Side chains at the interface between an antibody Fv and a ParA family protein

Our target was a ParA family protein from Gammaproteobacteria, possibly a single domain of it, with this sequence: MCVSATVCSKGGVGKTTSTANLGGLLADAGFRVLLIDLDSQPTLSSYYELSQPAPGGVYELLATDLVDLDQIISKTAIPNLDIVVSNDYRNQLQQLLLNAPNGRFRLIGLLDRFSDRYDAILKRI

The site was a patch of helices and loops where charged side chains lay among hydrophobic ones. The binder was an antibody Fv that began as follows: VH: QVQLVQSGAEVKKPGASVKVSCKASGYTSDEGEIHWVRQAPGQGLEWMGYISAYGVVTNYHQNFKDRVTMTRDTSISTAYMELSRLRSDDTAVYYCARGLPPISPHDTERPWGQGTTVTVSS VL: DIVMSQSPSSLSASVGDRVTITCKSSQSVTLKHNGINLFAWYQQKPGKSPKLLIYWGSNRASGVPDRFSGSGSGTDFTLTISSLQPEDFATYYCQQDYGLSTFGQGTKLEIK

Co-folded model of the target and the binder:
Amino acid sequence: MCVSATVCSKGGVGKTTSTANLGGLLADAGFRVLLIDLDSQPTLSSYYELSQPAPGGVYELLATDLVDLDQIISKTAIPNLDIVVSNDYRNQLQQLLLNAPNGRFRLIGLLDRFSDRYDAILKRI
Amino acid sequence: QVQLVQSGAEVKKPGASVKVSCKASGYTSDEGEIHWVRQAPGQGLEWMGYISAYGVVTNYHQNFKDRVTMTRDTSISTAYMELSRLRSDDTAVYYCARGLPPISPHDTERPWGQGTTVTVSS
Amino acid sequence: DIVMSQSPSSLSASVGDRVTITCKSSQSVTLKHNGINLFAWYQQKPGKSPKLLIYWGSNRASGVPDRFSGSGSGTDFTLTISSLQPEDFATYYCQQDYGLSTFGQGTKLEIK
């Protein structure tokens, strides 16, 4: 069973820290955790040292129909903690979420592809 | 395997417009960016702009911003570049190409179309 | 615009020679999170479309012979042909795609 949560707080302070702290605590407890950084400013993505950075990230997740998950999931230096980094270097993430076919519902449809690999999925918006 | 096939050569007079098509084939044909690049005779490559996956974003080089329109019809897997108010120095081969760098991390091929010669002469 | 300064503009070399072409960008084209350079090398033969040789600064595209190699990071990039072959006569272009894309002016390689 995979638990998916969206981290969202008013005031701007603590969203990155809260997502990182929860992800780290769950990973330390032995859960397989995936972080997804949907912020166009990659603050969560910069929080962790990556032991195996992937070539892709959130852009490829949203902009390609047949994404290879192994090419977009980076491993952090923390055991059991992986991340899909924010790599919106073309500044298209918001338009893809709002206007592309399936848009923001794309992430919901991808949960089944992640659920066999992860016990928790934390999305930072 | 994606292939890009462009429309045929065009001869235009100054002040006219030209619309070049770029049809993609292969089952990843609607994803990724389509870039447009031109090459005047004996000259280098000049980037004009791109249209994003699904056609939701366009970005044009400043030199073309006032005269170029890029569109995409996903129902027929075709991208278009229209250049208006043509001048003799718009005479060039116009290419479409899949996005650069690669949009898909596992796809290392980025095909270019065969090119469309546009000649602008009075 | 990120300006791409390519050197040399032309050169002549013999079959078997080692050839080096450089390209400097006016600002870094490296993604911070993974170190990937949004930088490519192309080969163009007369009358043909450009062909991708090197992507991400150093990765050979599919079907590109081992004698082609790319190196560099940030602002300074190099294309090397380790043992020049007759079919390598062409013009070579660098490209960045970090910002609005730009190309270098090209290097025409003539084989003696």
């Amino acid at each position: 069973m995979c638990v998916s949560a969206t981290v969202c707080s008013k005031g701007g302070v603590g969203k990155t820290t809260s997502t990182a702290n929860l992800g780290g605590l769950l990973a330390d407890a032995g859960f397989r955790v995936l972080l997804i950084d949907l912020d166009s400013q990659p603050t969560l993505s910069s929080y962790y040292e990556l032991s195996q950075p992937a070539p892709g990230g959130v852009y490829e997740l949203l902009a390609t129909d047949l994404v290879d998950l192994d090419q977009i999931i980076s491993k952090t230096a923390i055991p059991n903690l992986d991340i899909v980094v924010s790599n919106d270097y073309r500044n298209q993430l918001q338009q893809l979420l709002l206007n592309a076919p399936n848009g923001r519902f794309r992430l919901i449809g991808l949960l089944d592809r992640f659920s066999d690999r992860y016990d928790a999925i934390l999305k930072r918006i | 395997q994606v292939q890009l096939v462009q429309s045929g050569a065009e001869v235009k007079k100054p002040g006219a417009s030209v619309k070049v098509s770029c049809k993609a084939s292969g089952y990843t044909s609607d994803e990724g960016e389509i870039h447009w690049v031109r090459q005047a005779p004996g000259q280098g490559l000049e980037w004009m702009g791109y249209i994003s996956a699904y056609g939701v974003v366009t970005n044009y080089h400043q030199n073309f911003k006032d005269r170029v329109t890029m569109t995409r019809d996903t129902s027929i897997s075709t991208a278009y570049m229209e250049l208006s108010r043509l001048r003799s120095d718009d005479t060039a081969v116009y290419y479409c190409a899949r996005g650069l760098p690669p949009i898909s991390p596992h796809d290392t091929e980025r095909p270019w179309g065969q090119g469309t010669t546009v000649t602008v002469s009075s | 615009d990120i300006v791409m300064s390519q050197s040399p503009s032309s050169l002549s070399a013999s079959v078997g020679d080692r050839v080096t072409i450089t390209c400097k960008s006016s600002q870094s084209v490296t993604l911070k999170h993974n170190g990937i350079n949004l930088f490519a090398w192309y080969q163009q033969k007369p009358g043909k479309s450009p062909k991708l040789l090197i992507y991400w600064g150093s990765n050979r595209a599919s079907g590109v012979p081992d004698r082609f190699s790319g190196s560099g990071s940030g602002t300074d990039f190099t294309l090397t042909i380790s043992s020049l072959q007759p079919e390598d006569f062409a013009t070579y272009y660098c490209q960045q795609d970090y910002g609005l894309s730009t190309f270098g002016q090209g290097t025409k390689l003539e084989i003696k």

H: and L: mark the binder's heavy and light chains, each numbered sequentially, and residues without a prefix belong to the target. Every structure and effect here came from comparing computed models, and none was measured. Each design was judged against the best so far, the reference, which at first was the starting Fv.

We began with H:V56N/L:H33Y/L:D97W, and predicted affinity was far lower. In the reference, H:Val56 in CDR-H2 lay against Asn99 and Ala100, L:His33 in CDR-L1 touched Val85, and L:Asp97 in CDR-L3 formed a salt bridge with Arg90. Tryptophan could not supply that negative charge, a plausible cost, though the variant had no reliable pose to inspect.

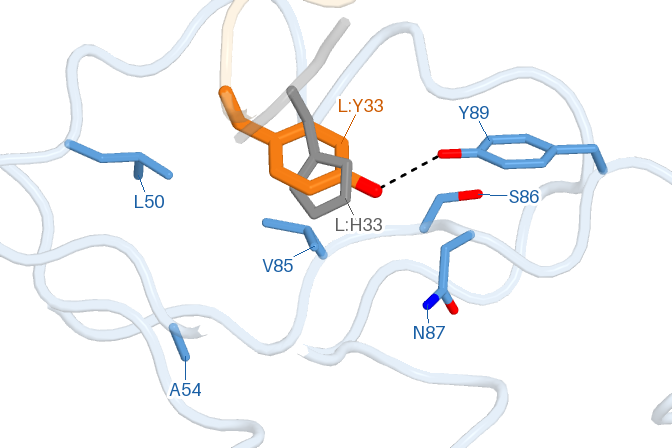
L:H33Y near the target's Leu50, Val85 and Asn87, with the old side chain gray, the new one orange and target residues blue. Dashes in these pictures mark polar contacts in a single prediction; the text counts only contacts that most of the models share.

With H:Y27F/L:H33L/L:D97I, predicted affinity was also much lower. H:Tyr27 in CDR-H1 had rested on Leu66, and phenylalanine kept its ring, while leucine offered Val85 a nonpolar neighbour. The new contacts were uncertain, but the clearest chemical mismatch was isoleucine replacing the acid that had faced Arg90.

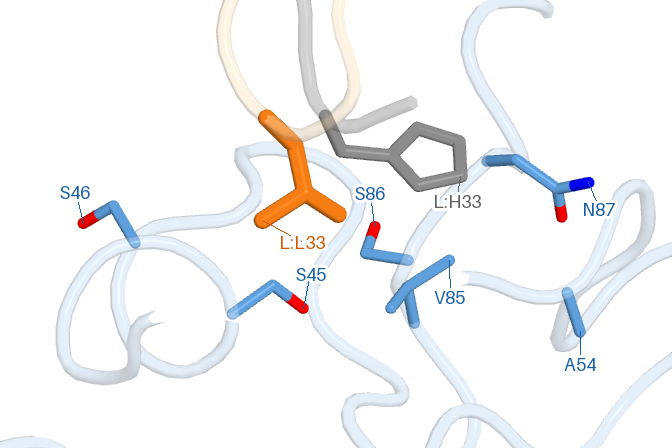
L:H33L beside the target's Ala54, Val85 and Asn87.

The design H:D30N/H:L100G/L:G57A left predicted affinity about the same, and the reference stayed. None of the original residues, in CDR-H1, CDR-H3 and CDR-L2 respectively, had held a steady contact. Afterwards H:Gly100 merely grazed Arg90, so little seemed to have been gained or lost.

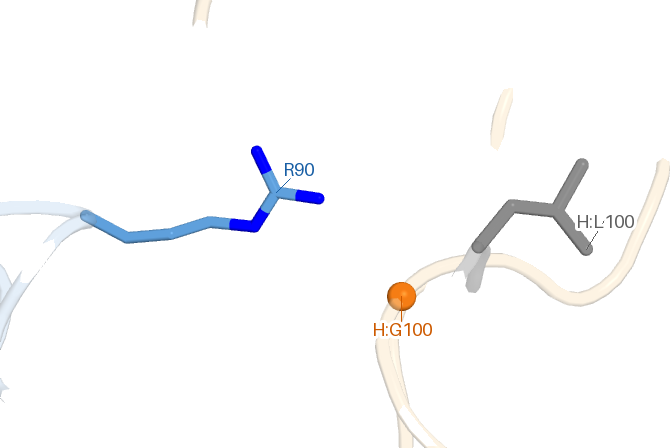
H:L100G with the target's Arg90.

Next came H:Y27I/H:Y50F/H:P101I, with far lower predicted affinity. H:Tyr50 in CDR-H2 had leaned on Arg90 and hydrogen-bonded to Gln92, and phenylalanine lacked the hydroxyl for that bond. The isoleucines replaced the ring beside Leu66 and a CDR-H3 proline that had brushed Tyr89 and Arg90. With the new pose unresolved, any of these could have mattered.

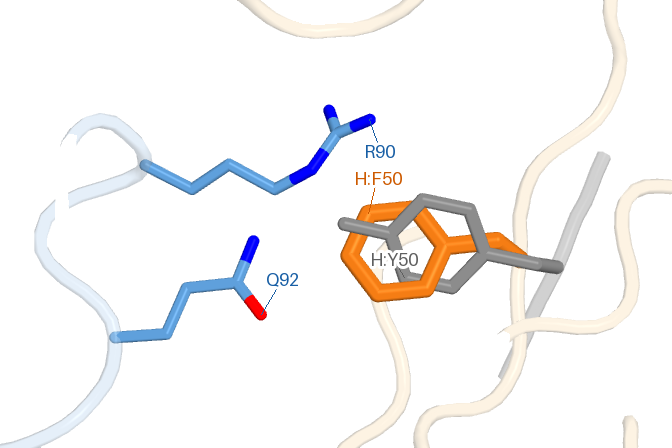
H:Y50F alongside the target's Arg90 and Gln92.

For H:V57Y/L:N34H/L:D97I, predicted affinity was sharply lower. H:Val57 had sat against Gln92 and Gln95, while L:Asn34 had hydrogen-bonded to the backbone of Ala54 and Pro55. Larger rings may have fitted neither spot, and the acid facing Arg90 was gone again. No dependable structure emerged to separate these explanations.

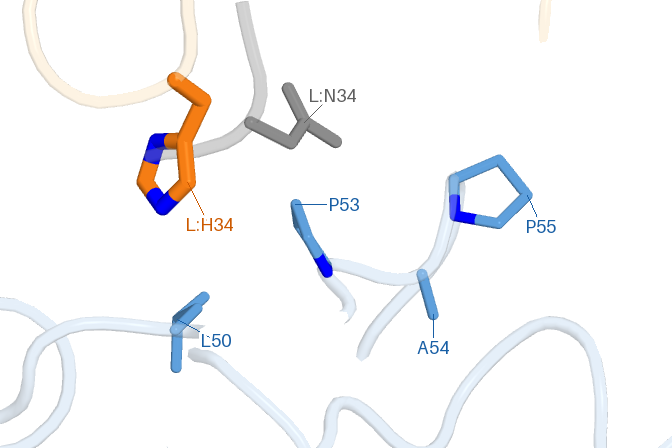
L:N34H laid onto the earlier pose, near the target's Pro53, Ala54 and Pro55.

The pair H:Y54F/H:P105S gave much lower predicted affinity. H:Tyr54 in CDR-H2 had hydrogen-bonded to Asp65 and touched Ala100 and Pro101, whereas H:Pro105 in CDR-H3 had only skimmed Gln71. The variant could not be placed with confidence. Losing the hydroxyl donor for Asp65 was one possible cause, and a change in CDR-H3 shape another.

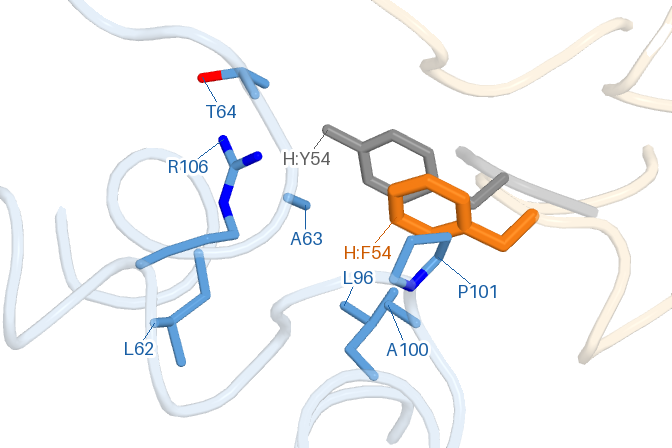
H:Y54F among the target's Ala100, Pro101 and Arg106.

After H:S52N/H:V56H/H:P101V, predicted affinity was lower. H:Ser52 had just reached Gln92, and H:Pro101 had made only glancing contacts. The firmest contact at stake was that of H:Val56 with Asn99 and Ala100, where a larger, more polar histidine may have fitted poorly, though its position remained uncertain.

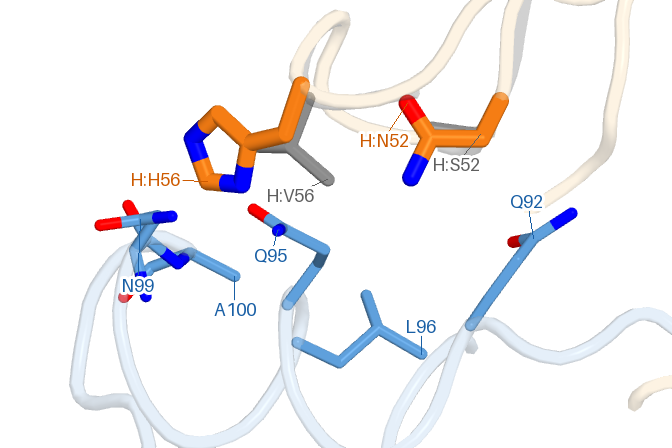
H:V56H and H:S52N laid onto the earlier pose, with the target's Gln92, Asn99 and Ala100.

We then came to H:Y50S/H:I103H, which had lower predicted affinity. Serine kept a hydroxyl but lacked the ring that had covered Arg90, and probably the reach to Gln92. H:Ile103 in CDR-H3, which had scarcely met Glu60, became more polar. There was no trustworthy pose to show which substitution mattered more.

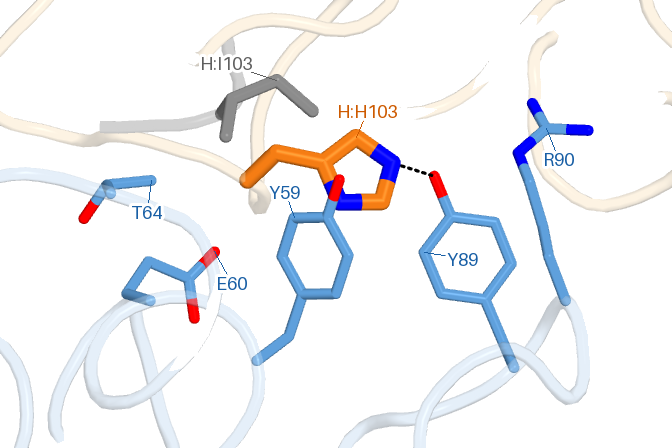
H:I103H near the target's Tyr59, Glu60 and Thr64.

With H:E33D/H:H106G, predicted affinity again came out lower. H:Glu33 in CDR-H1 had formed a salt bridge with Arg90 and hydrogen bonds to Tyr59 and Gln92, while H:His106 had only brushed Leu66. Aspartate kept the charge but was one methylene shorter, so reach may have been the problem, although the new geometry was unresolved.

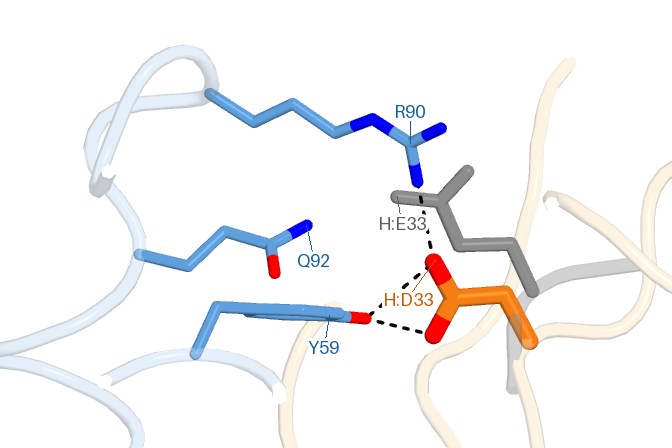
H:E33D with the target's Tyr59, Arg90 and Gln92.

The CDR-H1 pair H:T28S/H:G32K lowered predicted affinity. H:Thr28 had made no lasting contact, H:Gly32 had hardly reached Ala63, and the variant lacked a reliable pose, so contacts did not explain the result. Perhaps the loop needed glycine's small size or backbone freedom.

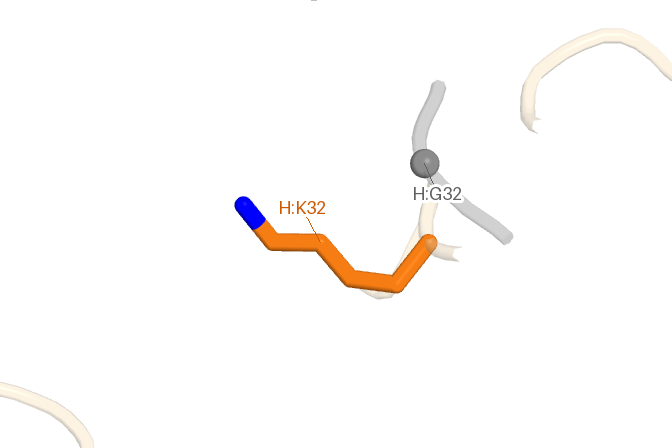
H:G32K, with no target residue close enough to be drawn.

For H:P102L/L:H33Y, predicted affinity was higher. Where L:His33 had touched only Val85, the larger tyrosine ring spread across Leu50, Val85 and Asn87. Neighbouring L:Asn34 gained contact with Pro53, although H:Glu33 lost its hydrogen bond to Tyr59. Neither proline nor leucine at H:102 steadily touched the target, so the tyrosine's broader packing was the likelier explanation. The same substitution had appeared in the first design, where its companions may have masked a benefit. Both substitutions were carried into the new reference.

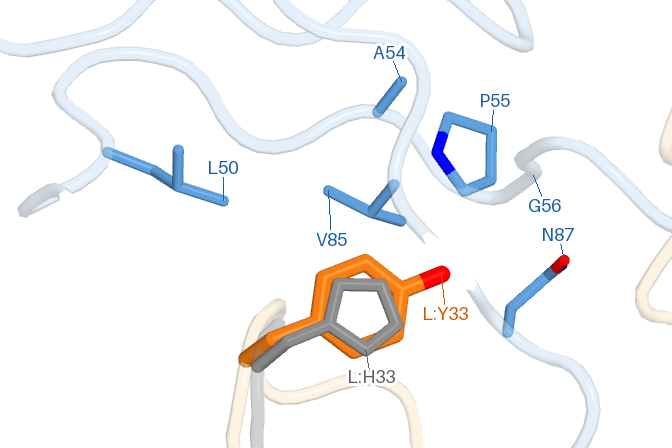
L:H33Y against the target's Leu50, Val85 and Asn87.

On that background, H:E33I/L:Y33F made predicted affinity far lower. Isoleucine could reproduce neither the salt bridge from H:Glu33 to Arg90 nor its hydrogen bond to Gln92. Phenylalanine retained the ring that had covered Leu50, Val85 and Asn87. That pointed toward the lost glutamate, but without a credible pose, a role for the tyrosine hydroxyl remained open.

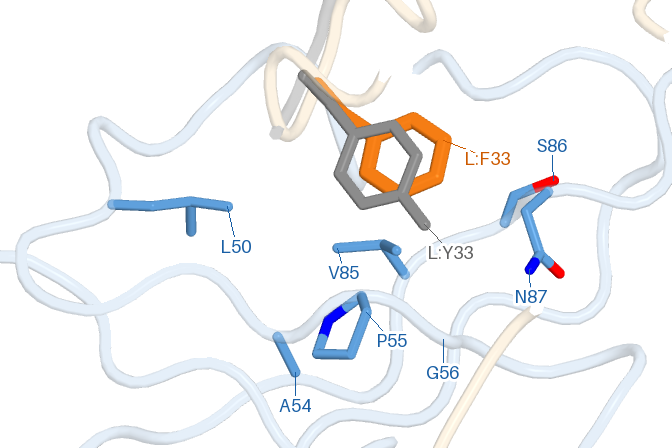
L:Y33F beside the target's Leu50, Pro55, Val85 and Asn87.

The CDR-H3 pair H:P105K/H:D107G gave higher predicted affinity. Neither position held a steady contact before or after, so the effect was presumably indirect. H:Leu102 now lay against Pro55 and Glu60, and H:Glu33 regained its bond to Tyr59, while CDR-H2 gave up contacts with Ala63, Gln95 and Ala100. Removing a proline and adding a glycine may have let CDR-H3 settle differently, and its more positive charge may have suited the acidic surface around Glu60. This design became the reference.

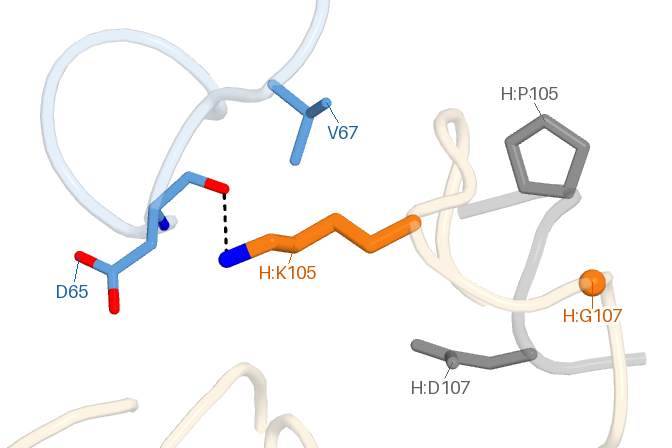
H:P105K/H:D107G near the target's Asp65 and Val67, with the old binder laid onto the new pose.

With H:T58S/H:I103L/H:T108D, predicted affinity was higher again. H:Ser58 made a hydrogen bond involving backbone with Gln92, where threonine had made no steady contact. H:Leu103 touched Glu60, Leu66 and Gln71, just as isoleucine had in the reference, and H:108 stayed out of contact. Tyr89 gained H:Pro101 as a packing partner and lost L:Leu31. Small adjustments of fit seemed responsible, though no substitution could be credited alone. All three passed into the reference.

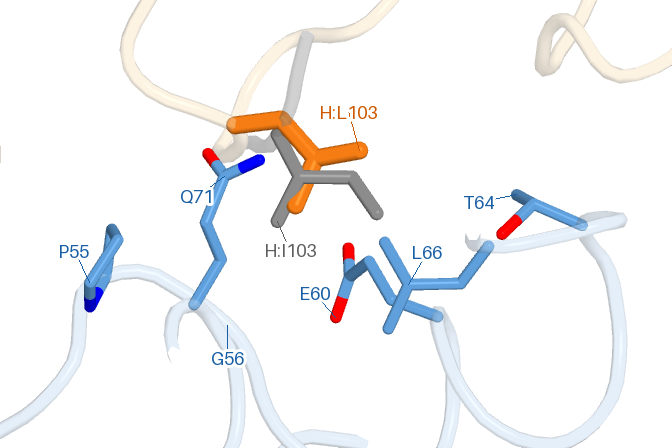
H:I103L among the target's Glu60, Leu66 and Gln71.

Then came H:L100Y/H:K105S/L:L31Q, whose predicted affinity was far lower. These positions had at most fleeting contacts before and after, with the new H:Tyr100 grazing Glu60 and Arg90. The pose shifted, however, perhaps to accommodate that ring. Despite some new contacts elsewhere, H:Ser58 lost its bond to Gln92, and packing was lost between H:Glu33 and Tyr59 and between H:Pro101 and Tyr89.

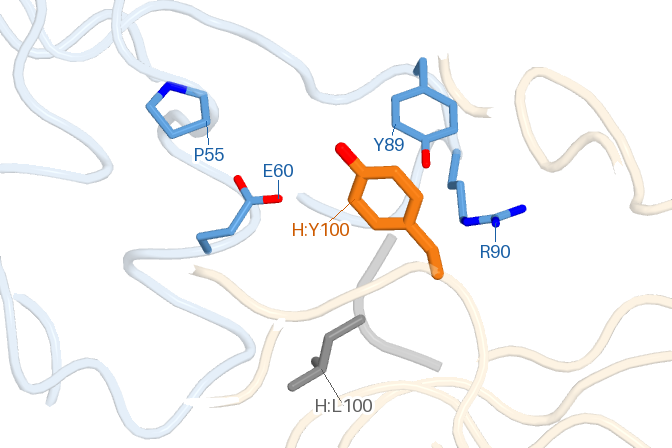
H:L100Y near the target's Glu60, Tyr89 and Arg90, with the old binder laid onto the new pose.

For H:P101Y/L:Y33R/L:D97G, predicted affinity was much lower. In the reference, H:Pro101 rested on Tyr89, L:Tyr33 supplemented its packing with hydrogen bonds to Asn87 and the Pro55 backbone, and L:Asp97 held Arg90. The variant's placement was unreliable, but it removed a salt-bridge partner, introduced a charge beside Leu50 and Val85, and swapped a compact proline for a bulky ring, each a plausible cost.

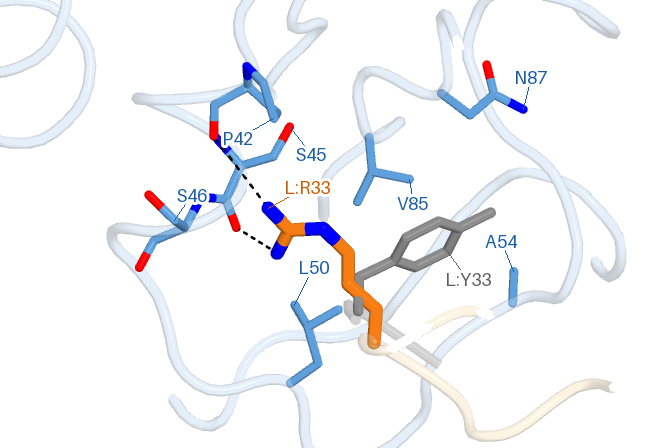
L:Y33R beside the target's Leu50, Val85 and Asn87.

The design H:L102F/H:K105S/L:G99Q had far lower predicted affinity. H:Leu102 had nestled among Pro55, Gly56, Glu60 and Tyr89, and L:Gly99 in CDR-L3 had used its backbone to hydrogen-bond with Tyr89 and Arg90. Neither replacement kept a steady contact, suggesting that these spots had little room for larger side chains. H:Ser105 gained a backbone bond to Leu66 and CDR-H2 gained some packing, but the bonds from H:Ser58 to Gln92 and from H:Ser104 to Gln71 disappeared.

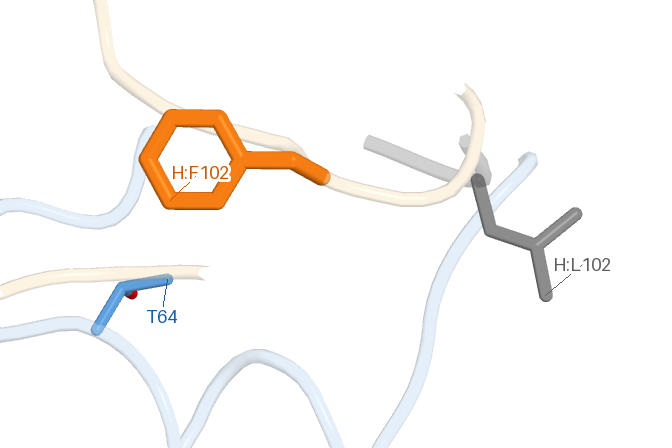
H:L102F with the target's Thr64, the old binder laid onto the new pose.

The best design overall therefore carried H:T58S/H:P102L/H:I103L/H:P105K/H:D107G/H:T108D/L:H33Y, and its predicted affinity was far higher than that of the starting Fv. Its interface was modelled with confidence, and this was its sequence: VH: QVQLVQSGAEVKKPGASVKVSCKASGYTSDEGEIHWVRQAPGQGLEWMGYISAYGVVSNYHQNFKDRVTMTRDTSISTAYMELSRLRSDDTAVYYCARGLPLLSKHGDERPWGQGTTVTVSS VL: DIVMSQSPSSLSASVGDRVTITCKSSQSVTLKYNGINLFAWYQQKPGKSPKLLIYWGSNRASGVPDRFSGSGSGTDFTLTISSLQPEDFATYYCQQDYGLSTFGQGTKLEIK

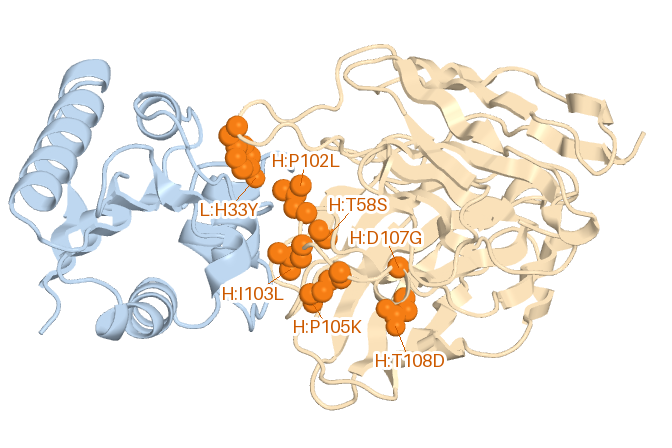
The whole final complex, with the target pale blue, the binder pale orange and the side chains that differ from the start as orange spheres.

So what did this target want? Substitutions always came in groups, which left each positional preference an inference. The predictions favored surrounding Arg90 with two acids, H:Glu33 and L:Asp97, and the ring of H:Tyr50. They favored tyrosine at L:33, covering Leu50, Val85 and Asn87, and at H:54, bonding to Asp65, with L:Asn34 meeting the backbone of Ala54 and Pro55. Aliphatic side chains suited the rest, with valines at H:56 and H:57 against the helix around Leu96, proline at H:101 on Tyr89, and leucines at H:102 and H:103 around Glu60, apparently helped by loop residues that made no steady contact themselves.

The predictions went against designs that removed either acid, shortened H:Glu33, or stripped the hydroxyl from those interface tyrosines. They also went against designs that put larger residues at H:Gly32, L:Gly99, the two valines or H:Pro101, or an aromatic ring in place of H:Leu102.